The target is a PARP-type domain-containing protein, possibly just one domain of it.

Target sequence: MFISETKHTARKAHRCDYCRGTIPAGTSYLNISGKWQGDFYSARGHTDCRDLWLALYDEYADHGEGMAFDLPEVISDLVSPQEAQESLDAQRGYFPHAVNRLEWSLRRWLADDDAEGGAHV

Starting nanobody, numbered sequentially along the chain: EVQLVESGGGLVQAGGSLGLSCSASGLTFSLAVFGWYRQAPGKQREFVARIFISDVTRYADTVKGRFTISRDNAKNTVYLQMNSLKPEDTAVYYCSSRDFFGQEYWGQGTLVTVSS

The two are predicted to dock like this:
């Protein structure tokens, strides 16, 4: 197991691997990379999205993988839109910009009352 | 190897104050999330406070306004300042951190006893 976490200033726009939103040029972001069980992982993201991911970890715990960075995918796979909105509302006072970007990425799914979270059919 | 070592526990009178420290090694301190938990005899370990990479802080309702978590990146140390202590704050206090893979690391704990 190997982990490298470093902070950078973006020279050009990047996509956040956590929320799918934009990291504008001239702004700070975190770069995380490492190997786990022979697989290489890397993620680039907003600092507040990294913190939001960590805050939500306990709610979406029991992922033995620890590698699911894409919050829209994780959330839509595990919970209903109603459950997700409740979790995001609870986080908004702490991480307002990360929550806003994540809600934008999930907007169609959050509006769909028939969507299933954590379901398979 | 990640190591977390708590210190500063002891006996204090109700209404008093006590500062706890947690020395951390084996991680990139400024890019880690740290927390304090406590466990009273016969009870489950409970959340006390957390400090995120962005320095956002979160507290259990039972300690809000009395306890403050902070950190000093130059000293690789996390602090818990406990004010207006009550007998029900008596517990072993644990420092924790969570890494990139979601792995939790724990210190050995430091005992805080609040006498009436």
């Amino acid at each position: 197991m190997f982990i490298s976490e470093t902070k950078h200033t973006a020279r050009k726009a990047h996509r956040c691997d956590y929320c799918r939103g934009t990291i504008p040029a001239g702004t700070s972001y975190l770069n995380i990379s490492g190997k786990w069980q022979g697989d290489f992982y890397s993620a680039r993201g907003h600092t507040d999205c990294r913190d939001l991911w960590l805050a939500l970890y306990d709610e979406y715990a029991d992922h033995g993988e620890g590698m699911a960075f894409d919050l829209p995918e994780v959330i839509s796979d595990l919970v209903s839109p109603q459950e997700a909105q409740e979790s995001l509302d609870a986080q908004r006072g702490y991480f307002p910009h990360a929550v806003n970007r994540l809600e934008w990425s999930l907007r169609r799914w959050l509006a769909d009352d028939d969507a299933e979270g954590g379901a398979h059919v | 190897e990640v190591q977390l070592v708590e210190s500063g526990g002891g006996l204090v009178q109700a209404g008093g104050s006590l500062g706890l420290s947690c020395s951390a090694s084996g991680l990139t301190f400024s890019l880690a999330v740290f927390g304090w938990y406590r466990q009273a005899p016969g009870k489950q370990r409970e959340f006390v406070a957390r400090i995120f990479i962005s320095d956002v802080t979160r507290y259990a309702d039972t300690v809000k306004g009395r306890f403050t978590i902070s950190r000093d990146n130059a000293k690789n140390t996390v602090y818990l300042q406990m004010n207006s202590l009550k007998p029900e704050d008596t517990a072993v206090y644990y420092c924790s951190s969570r890494d990139f893979f979601g792995q939790e690391y724990w210190g050995q704990g430091t005992l805080v006893t609040v006498s009436s």

All structures and outcomes here are computed predictions that no experiment has tested.

## Variant 1: Leu31 and Thr57

The nanobody gets asparagine in place of Leu31, which packs against target Glu5 and Thr6, and tryptophan in place of Thr57, which grazes target Tyr94. Predicted affinity is lower than for the starting sequence. No reliable binding geometry emerges, and this pair alone cannot show which change is responsible.

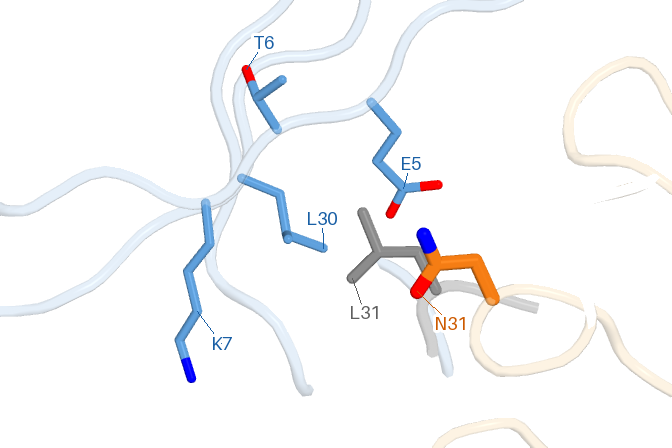
Asparagine in place of Leu31 near target Glu5 and Thr6, with the old side chain gray, the new one orange and target residues blue. Each close-up shows one of several predicted models, with close polar atoms joined by dashes; some don't hold up in repeat predictions, and the text doesn't count them.

## Variant 2: Phe52

Next is leucine in place of Phe52, a CDR2 residue lying against target Asp51, Leu54, Ala55 and Phe95. The predicted effect is negative. The complex is too uncertain to assign contacts, but leucine may be too small to replace the ring.

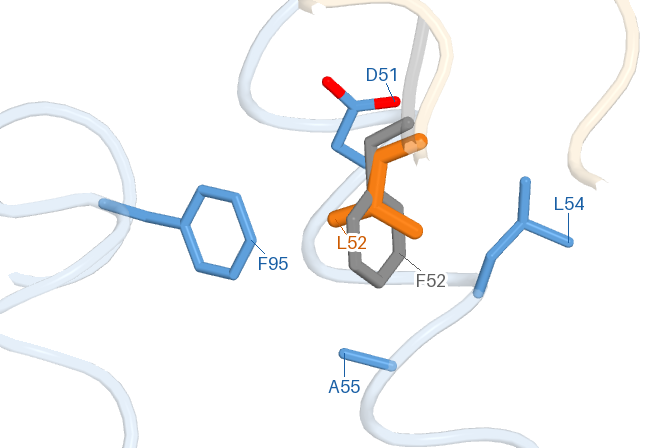
Leucine in place of Phe52, with target Asp51, Leu54, Ala55 and Phe95.

## Variant 3: Leu31

Asparagine in place of Leu31, the CDR1 contact with target Glu5 and Thr6, now comes alone. Predicted affinity is lower, so this change is unfavorable even without the tryptophan. The placement is again uncertain; a polar amide presumably packs less well than leucine on this strand.

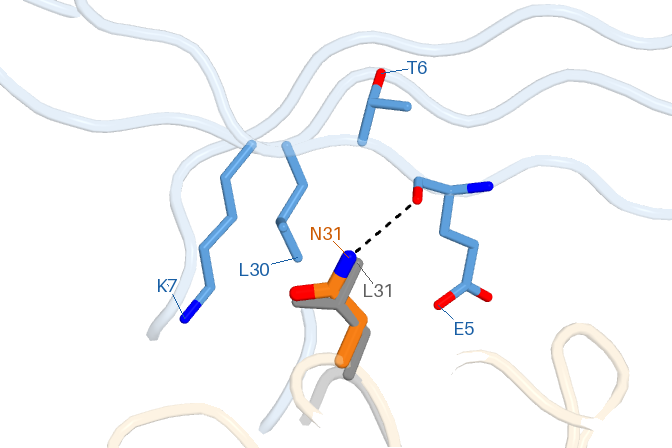
Asparagine in place of Leu31, with target Glu5, Thr6, Lys7 and Leu30.

## Variant 4: Val56

This variant has threonine in place of Val56, which rests on target Tyr94 and Phe95. Its predicted effect is negative, and its contacts cannot be trusted. Threonine swaps a methyl for a hydroxyl, probably a poor trade beside two aromatic rings.

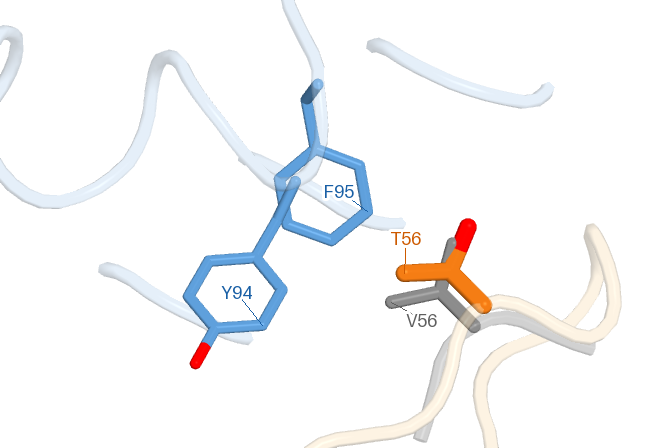
Threonine in place of Val56, with target Tyr94 and Phe95.

## Variant 5: Phe101

CDR3 takes isoleucine in place of Phe101, which touches target Met1, Ile3, Lys35, Trp36 and Met67. Predicted affinity is higher, and this becomes the parent sequence. Isoleucine keeps the Trp36 contact and makes a backbone hydrogen bond to target Tyr57, suggesting that a smaller side chain lets the loop settle differently.

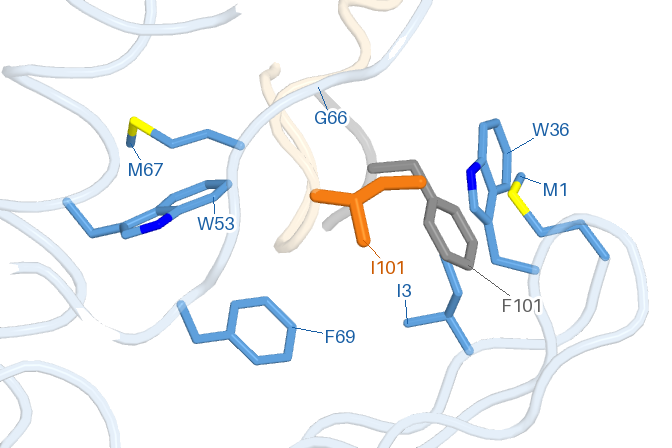
Isoleucine in place of Phe101, with target residues including Met1, Ile3, Trp36 and Met67.

## Variant 6: Ile53

Here we have proline in place of Ile53, which packs on target Thr47 and Asp51 and hydrogen-bonds to Asp51 through its backbone. The predicted effect is strongly negative, with no dependable pose. Proline lacks a backbone NH, so it likely breaks that bond.

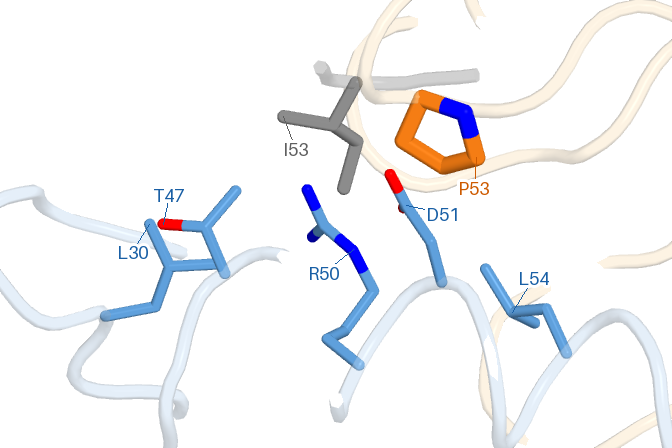
Proline in place of Ile53, with target residues including Thr47 and Asp51.

## Variant 7: Thr28

CDR1 gets isoleucine in place of Thr28, which only brushes target Glu5. Predicted affinity is much lower, and the nanobody has no clear placement. So light a contact doesn't explain this, though the hydroxyl may matter beside an acidic residue.

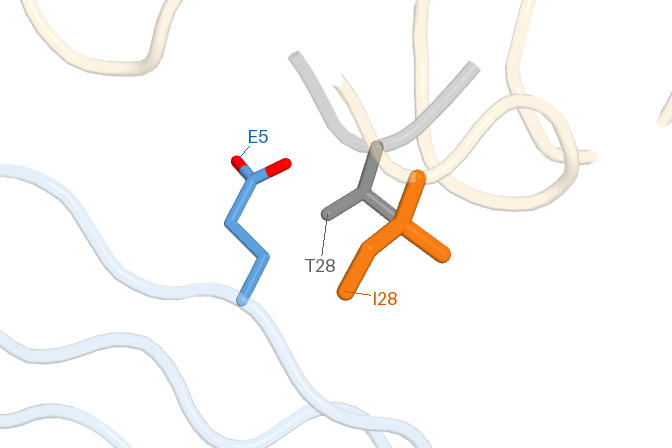
Isoleucine in place of Thr28, with target Glu5.

## Variant 8: Val33 and Arg58

Two changes come together: alanine in place of Val33, which packs on target Leu54, and glutamine in place of Arg58, which hydrogen-bonds to target Gln91 and lies against Tyr94. The predicted effect is strongly positive, and both join the parent sequence.

Ala33 barely reaches Leu54, Gln58 keeps both of arginine's contacts, and binder Leu31 loses a contact with target Leu30. These shifts don't explain the gain, and neither change can be credited separately.

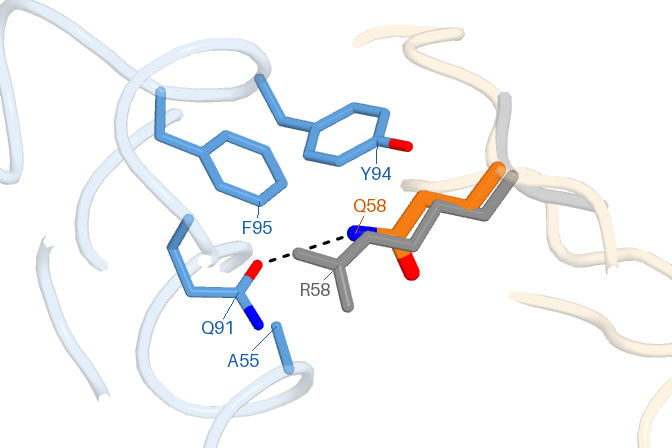
Glutamine in place of Arg58, with target Ala55, Gln91, Tyr94 and Phe95.

## Variant 9: Phe52

The updated parent gets isoleucine in place of Phe52, the ring against target Asp51, Leu54, Ala55 and Phe95. Predicted affinity comes out much lower. No convincing complex forms in the model, and as with leucine, losing the broad aromatic face is the likely cause.

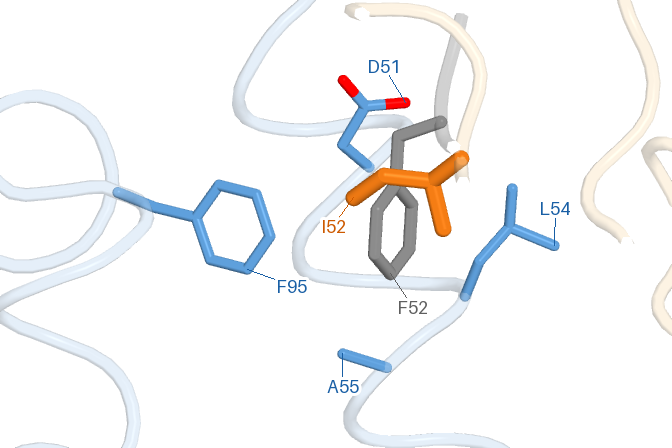
Isoleucine in place of Phe52, with target Asp51, Leu54, Ala55 and Phe95.

## Variant 10: Val56

Isoleucine in place of Val56 adds a carbon at the contact with target Tyr94 and Phe95. The predicted effect is negative. Isoleucine still touches both rings, so contacts give no explanation, but threonine and isoleucine together hint that both size and hydrophobicity count.

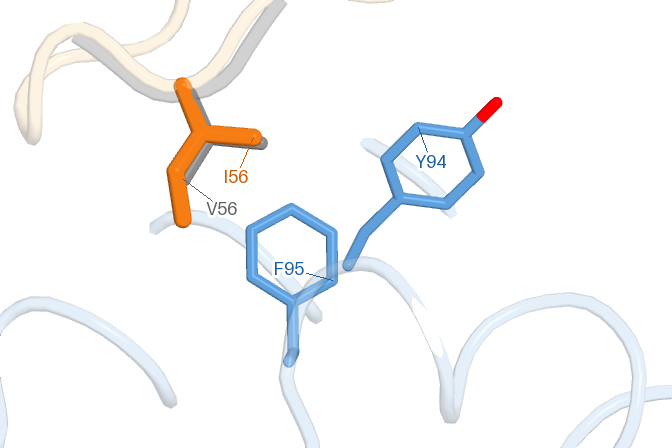
Isoleucine in place of Val56, with target Tyr94 and Phe95.

## Variant 11: Glu104

CDR3 receives lysine in place of Glu104, which has no lasting contact in the parent but sits near target Asp58 in the starting design. Predicted affinity is higher, so the lysine is carried forward.

Lys104 forms a salt bridge with Asp58, and this charge pairing is the likely benefit. Binder Thr28 also gains hydrogen bonds to target Glu5, binder Phe100 trades target Phe69 for Ser33, and binder Asp99 leaves target Ile3.

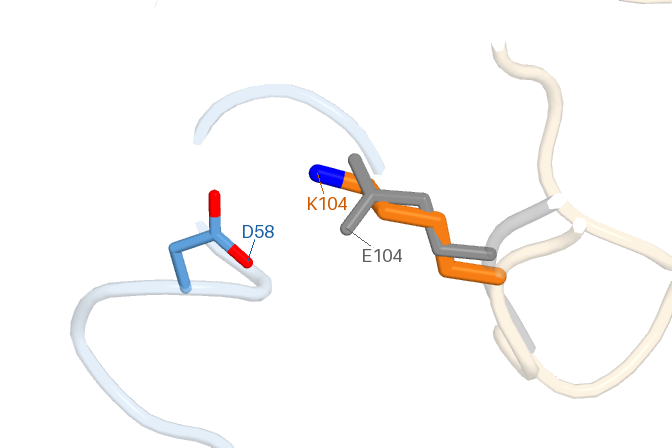
Lysine in place of Glu104, with target Asp58.

## Variant 12: Phe52

Isoleucine in place of Phe52 returns, now alongside Lys104, with the parent's ring still touching target Asp51, Leu54, Ala55 and Phe95. The predicted effect is strongly negative. Isoleucine reaches Asp51 and Ala55 but misses Leu54 and Phe95, which suggests the ring is needed to span this hydrophobic patch. CDR1 also shifts toward target Ile3, losing its Glu5 hydrogen bonds.

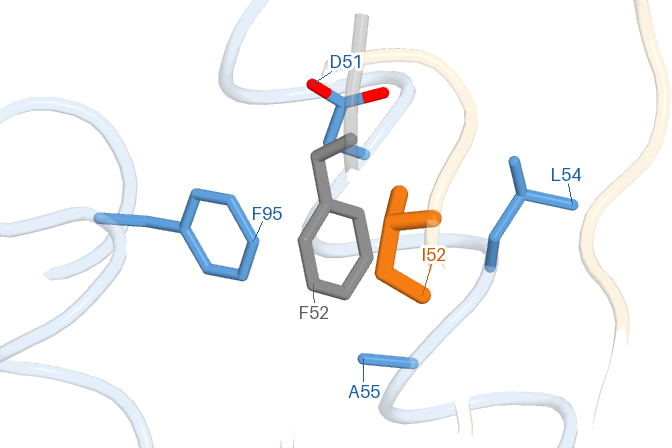
Isoleucine in place of Phe52, with target Asp51, Leu54, Ala55 and Phe95.

## Variant 13: Arg50 and Arg98

The binder gets methionine in place of Arg50, which skims target Leu54 and Ala55, and tryptophan in place of Arg98, which packs on target Leu54 and Tyr57 and forms a salt bridge with Asp58. Predicted affinity is essentially unchanged, and the parent stays. Both new residues pack on Leu54, perhaps offsetting the lost salt bridge.

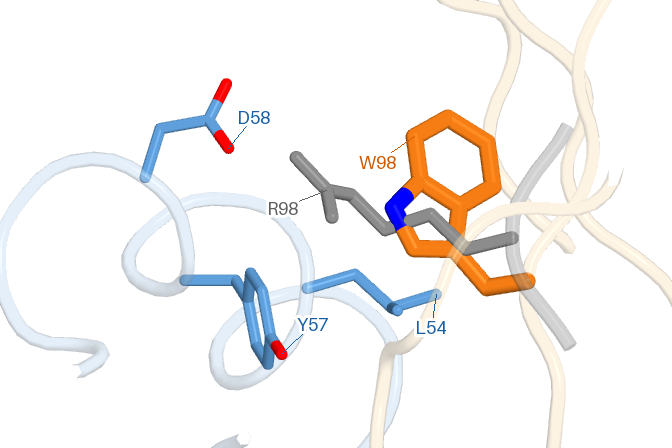
Tryptophan in place of Arg98, with target Leu54, Tyr57 and Asp58.

## Variant 14: Val56 and Arg98

This one combines threonine in place of Val56, beside target Tyr94 and Phe95, with leucine in place of Arg98, the partner of target Leu54, Tyr57 and Asp58. Predicted affinity is much lower.

Thr56 keeps both aromatic contacts. Leu98 touches Leu54 and Asp58 but cannot pair with the charge, and binder Arg50 takes up a salt bridge there. Threonine was already unfavorable in an earlier parent, so leucine's share is unclear.

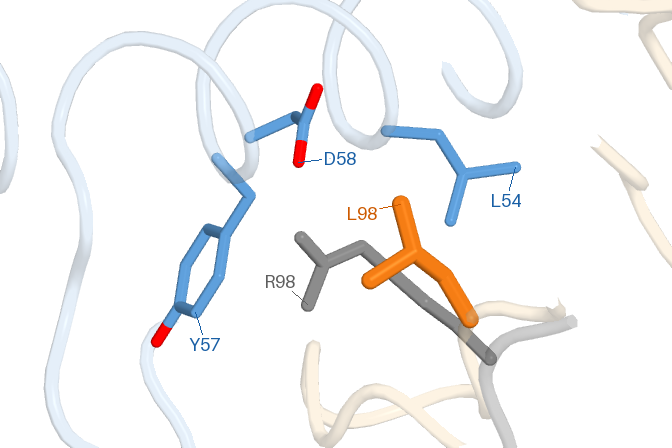
Leucine in place of Arg98, with target Leu54, Tyr57 and Asp58.

## Variant 15: Arg50 and Gly102

The changes are glycine in place of Arg50, in light contact with target Leu54 and Ala55, and leucine in place of Gly102, just touching target Trp53 and Tyr57. Together their predicted effect is negative. Leu102 packs on both rings, while Gly50 makes no stable contact. Binder Phe100 and Ile101 lose target Trp36 and Tyr41 respectively, so CDR3 may be displaced, though either change could be responsible.

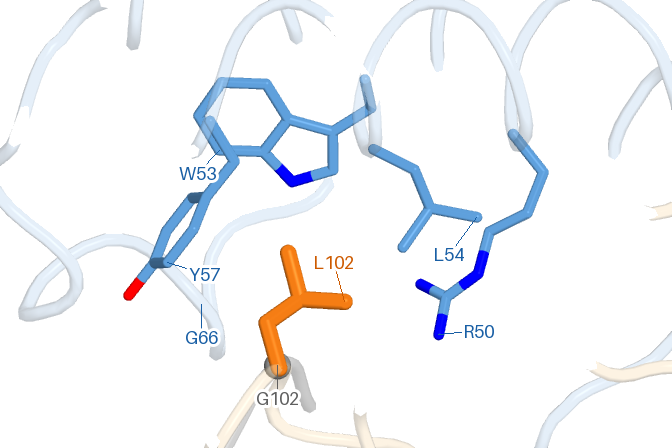
Leucine in place of Gly102, with target residues including Trp53 and Tyr57.

## Variant 16: Ser54

CDR2 has tryptophan in place of Ser54, which hydrogen-bonds to target Asp51 through both backbone and side chain. Predicted affinity is far lower. Tryptophan keeps the backbone bond, packs on target Lys7, Leu30 and Thr47, and hydrogen-bonds to Thr47's backbone. That apparently cannot make up for losing the hydroxyl's bond to Asp51 and CDR1's hydrogen bonds to target Glu5.

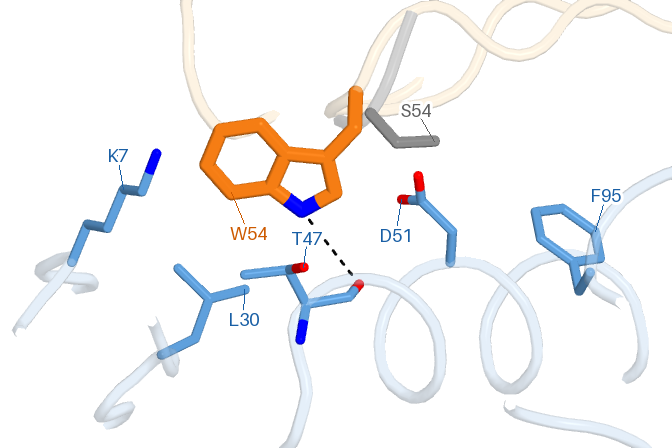
Tryptophan in place of Ser54, with target Lys7, Leu30, Thr47 and Asp51.

## Variant 17: Val56

This variant carries proline in place of Val56, against target Tyr94 and Phe95. The predicted effect is negative. Proline retains both contacts, while binder Ile53 loses target Leu30. The cause is unclear, but valine's exact shape may fit best.

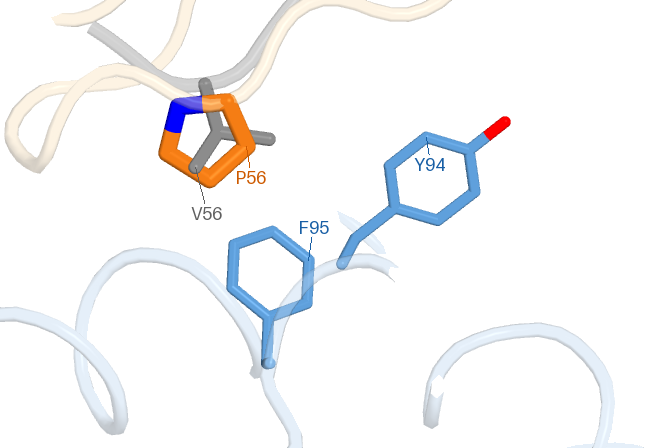
Proline in place of Val56, with target Tyr94 and Phe95.

## Variant 18: Phe100

CDR3 gets methionine in place of Phe100, which packs on target Ile3, Ile32, Ser33, Gly34 and Trp36 and makes a backbone hydrogen bond to target Arg50. Predicted affinity is much lower. Methionine keeps the first three contacts and adds target Tyr41, but loses Gly34, Trp36 and the hydrogen bond. A flexible chain probably covers these strands less well than a flat ring.

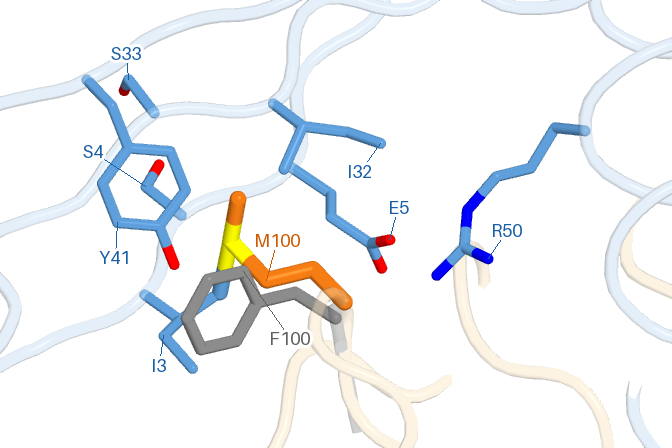
Methionine in place of Phe100, with target residues including Ile3, Ile32, Ser33 and Tyr41.

## What the predictions favor

The best design is variant 11, which carries Ala33, Gln58, Ile101 and Lys104 and has much higher predicted affinity than the start.

Final sequence: EVQLVESGGGLVQAGGSLGLSCSASGLTFSLAAFGWYRQAPGKQREFVARIFISDVTQYADTVKGRFTISRDNAKNTVYLQMNSLKPEDTAVYYCSSRDFIGQKYWGQGTLVTVSS

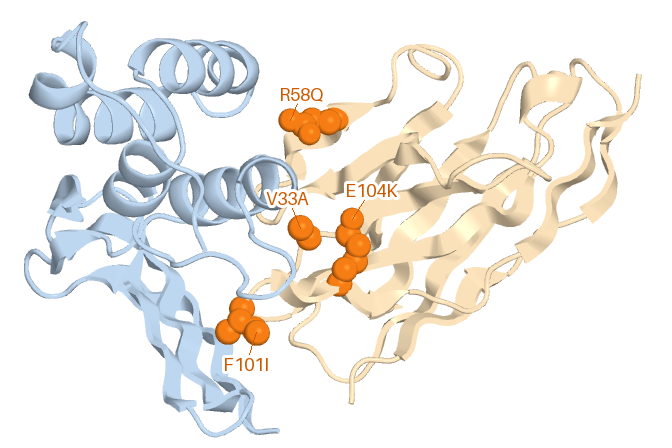
The final complex, with the target pale blue, the binder pale orange and the changed side chains as orange spheres.

The predictions favor aromatic rings at binder positions 52 and 100, the first against target Leu54 and Phe95, the second on the strands bearing Ile3, Ile32 and Trp36. Target Asp51 wants hydrogen bonds from binder Ile53's backbone and a small polar Ser54. Target Asp58 suits nearby positive charge, supplied by Arg98 and Lys104, although Arg98 is replaceable in one paired change.

Around these, the models prefer valine at binder position 56 against target Tyr94 and Phe95, isoleucine at 101 against Trp36, and Thr28 and Leu31 along Glu5 and Thr6. Ala33 and Gln58 are supported only as a pair.

They argue against non-aromatic residues at binder positions 52 and 100, proline at 53, bulk at 54, an acid at 104, and the replacements tried at 28, 31 and 56.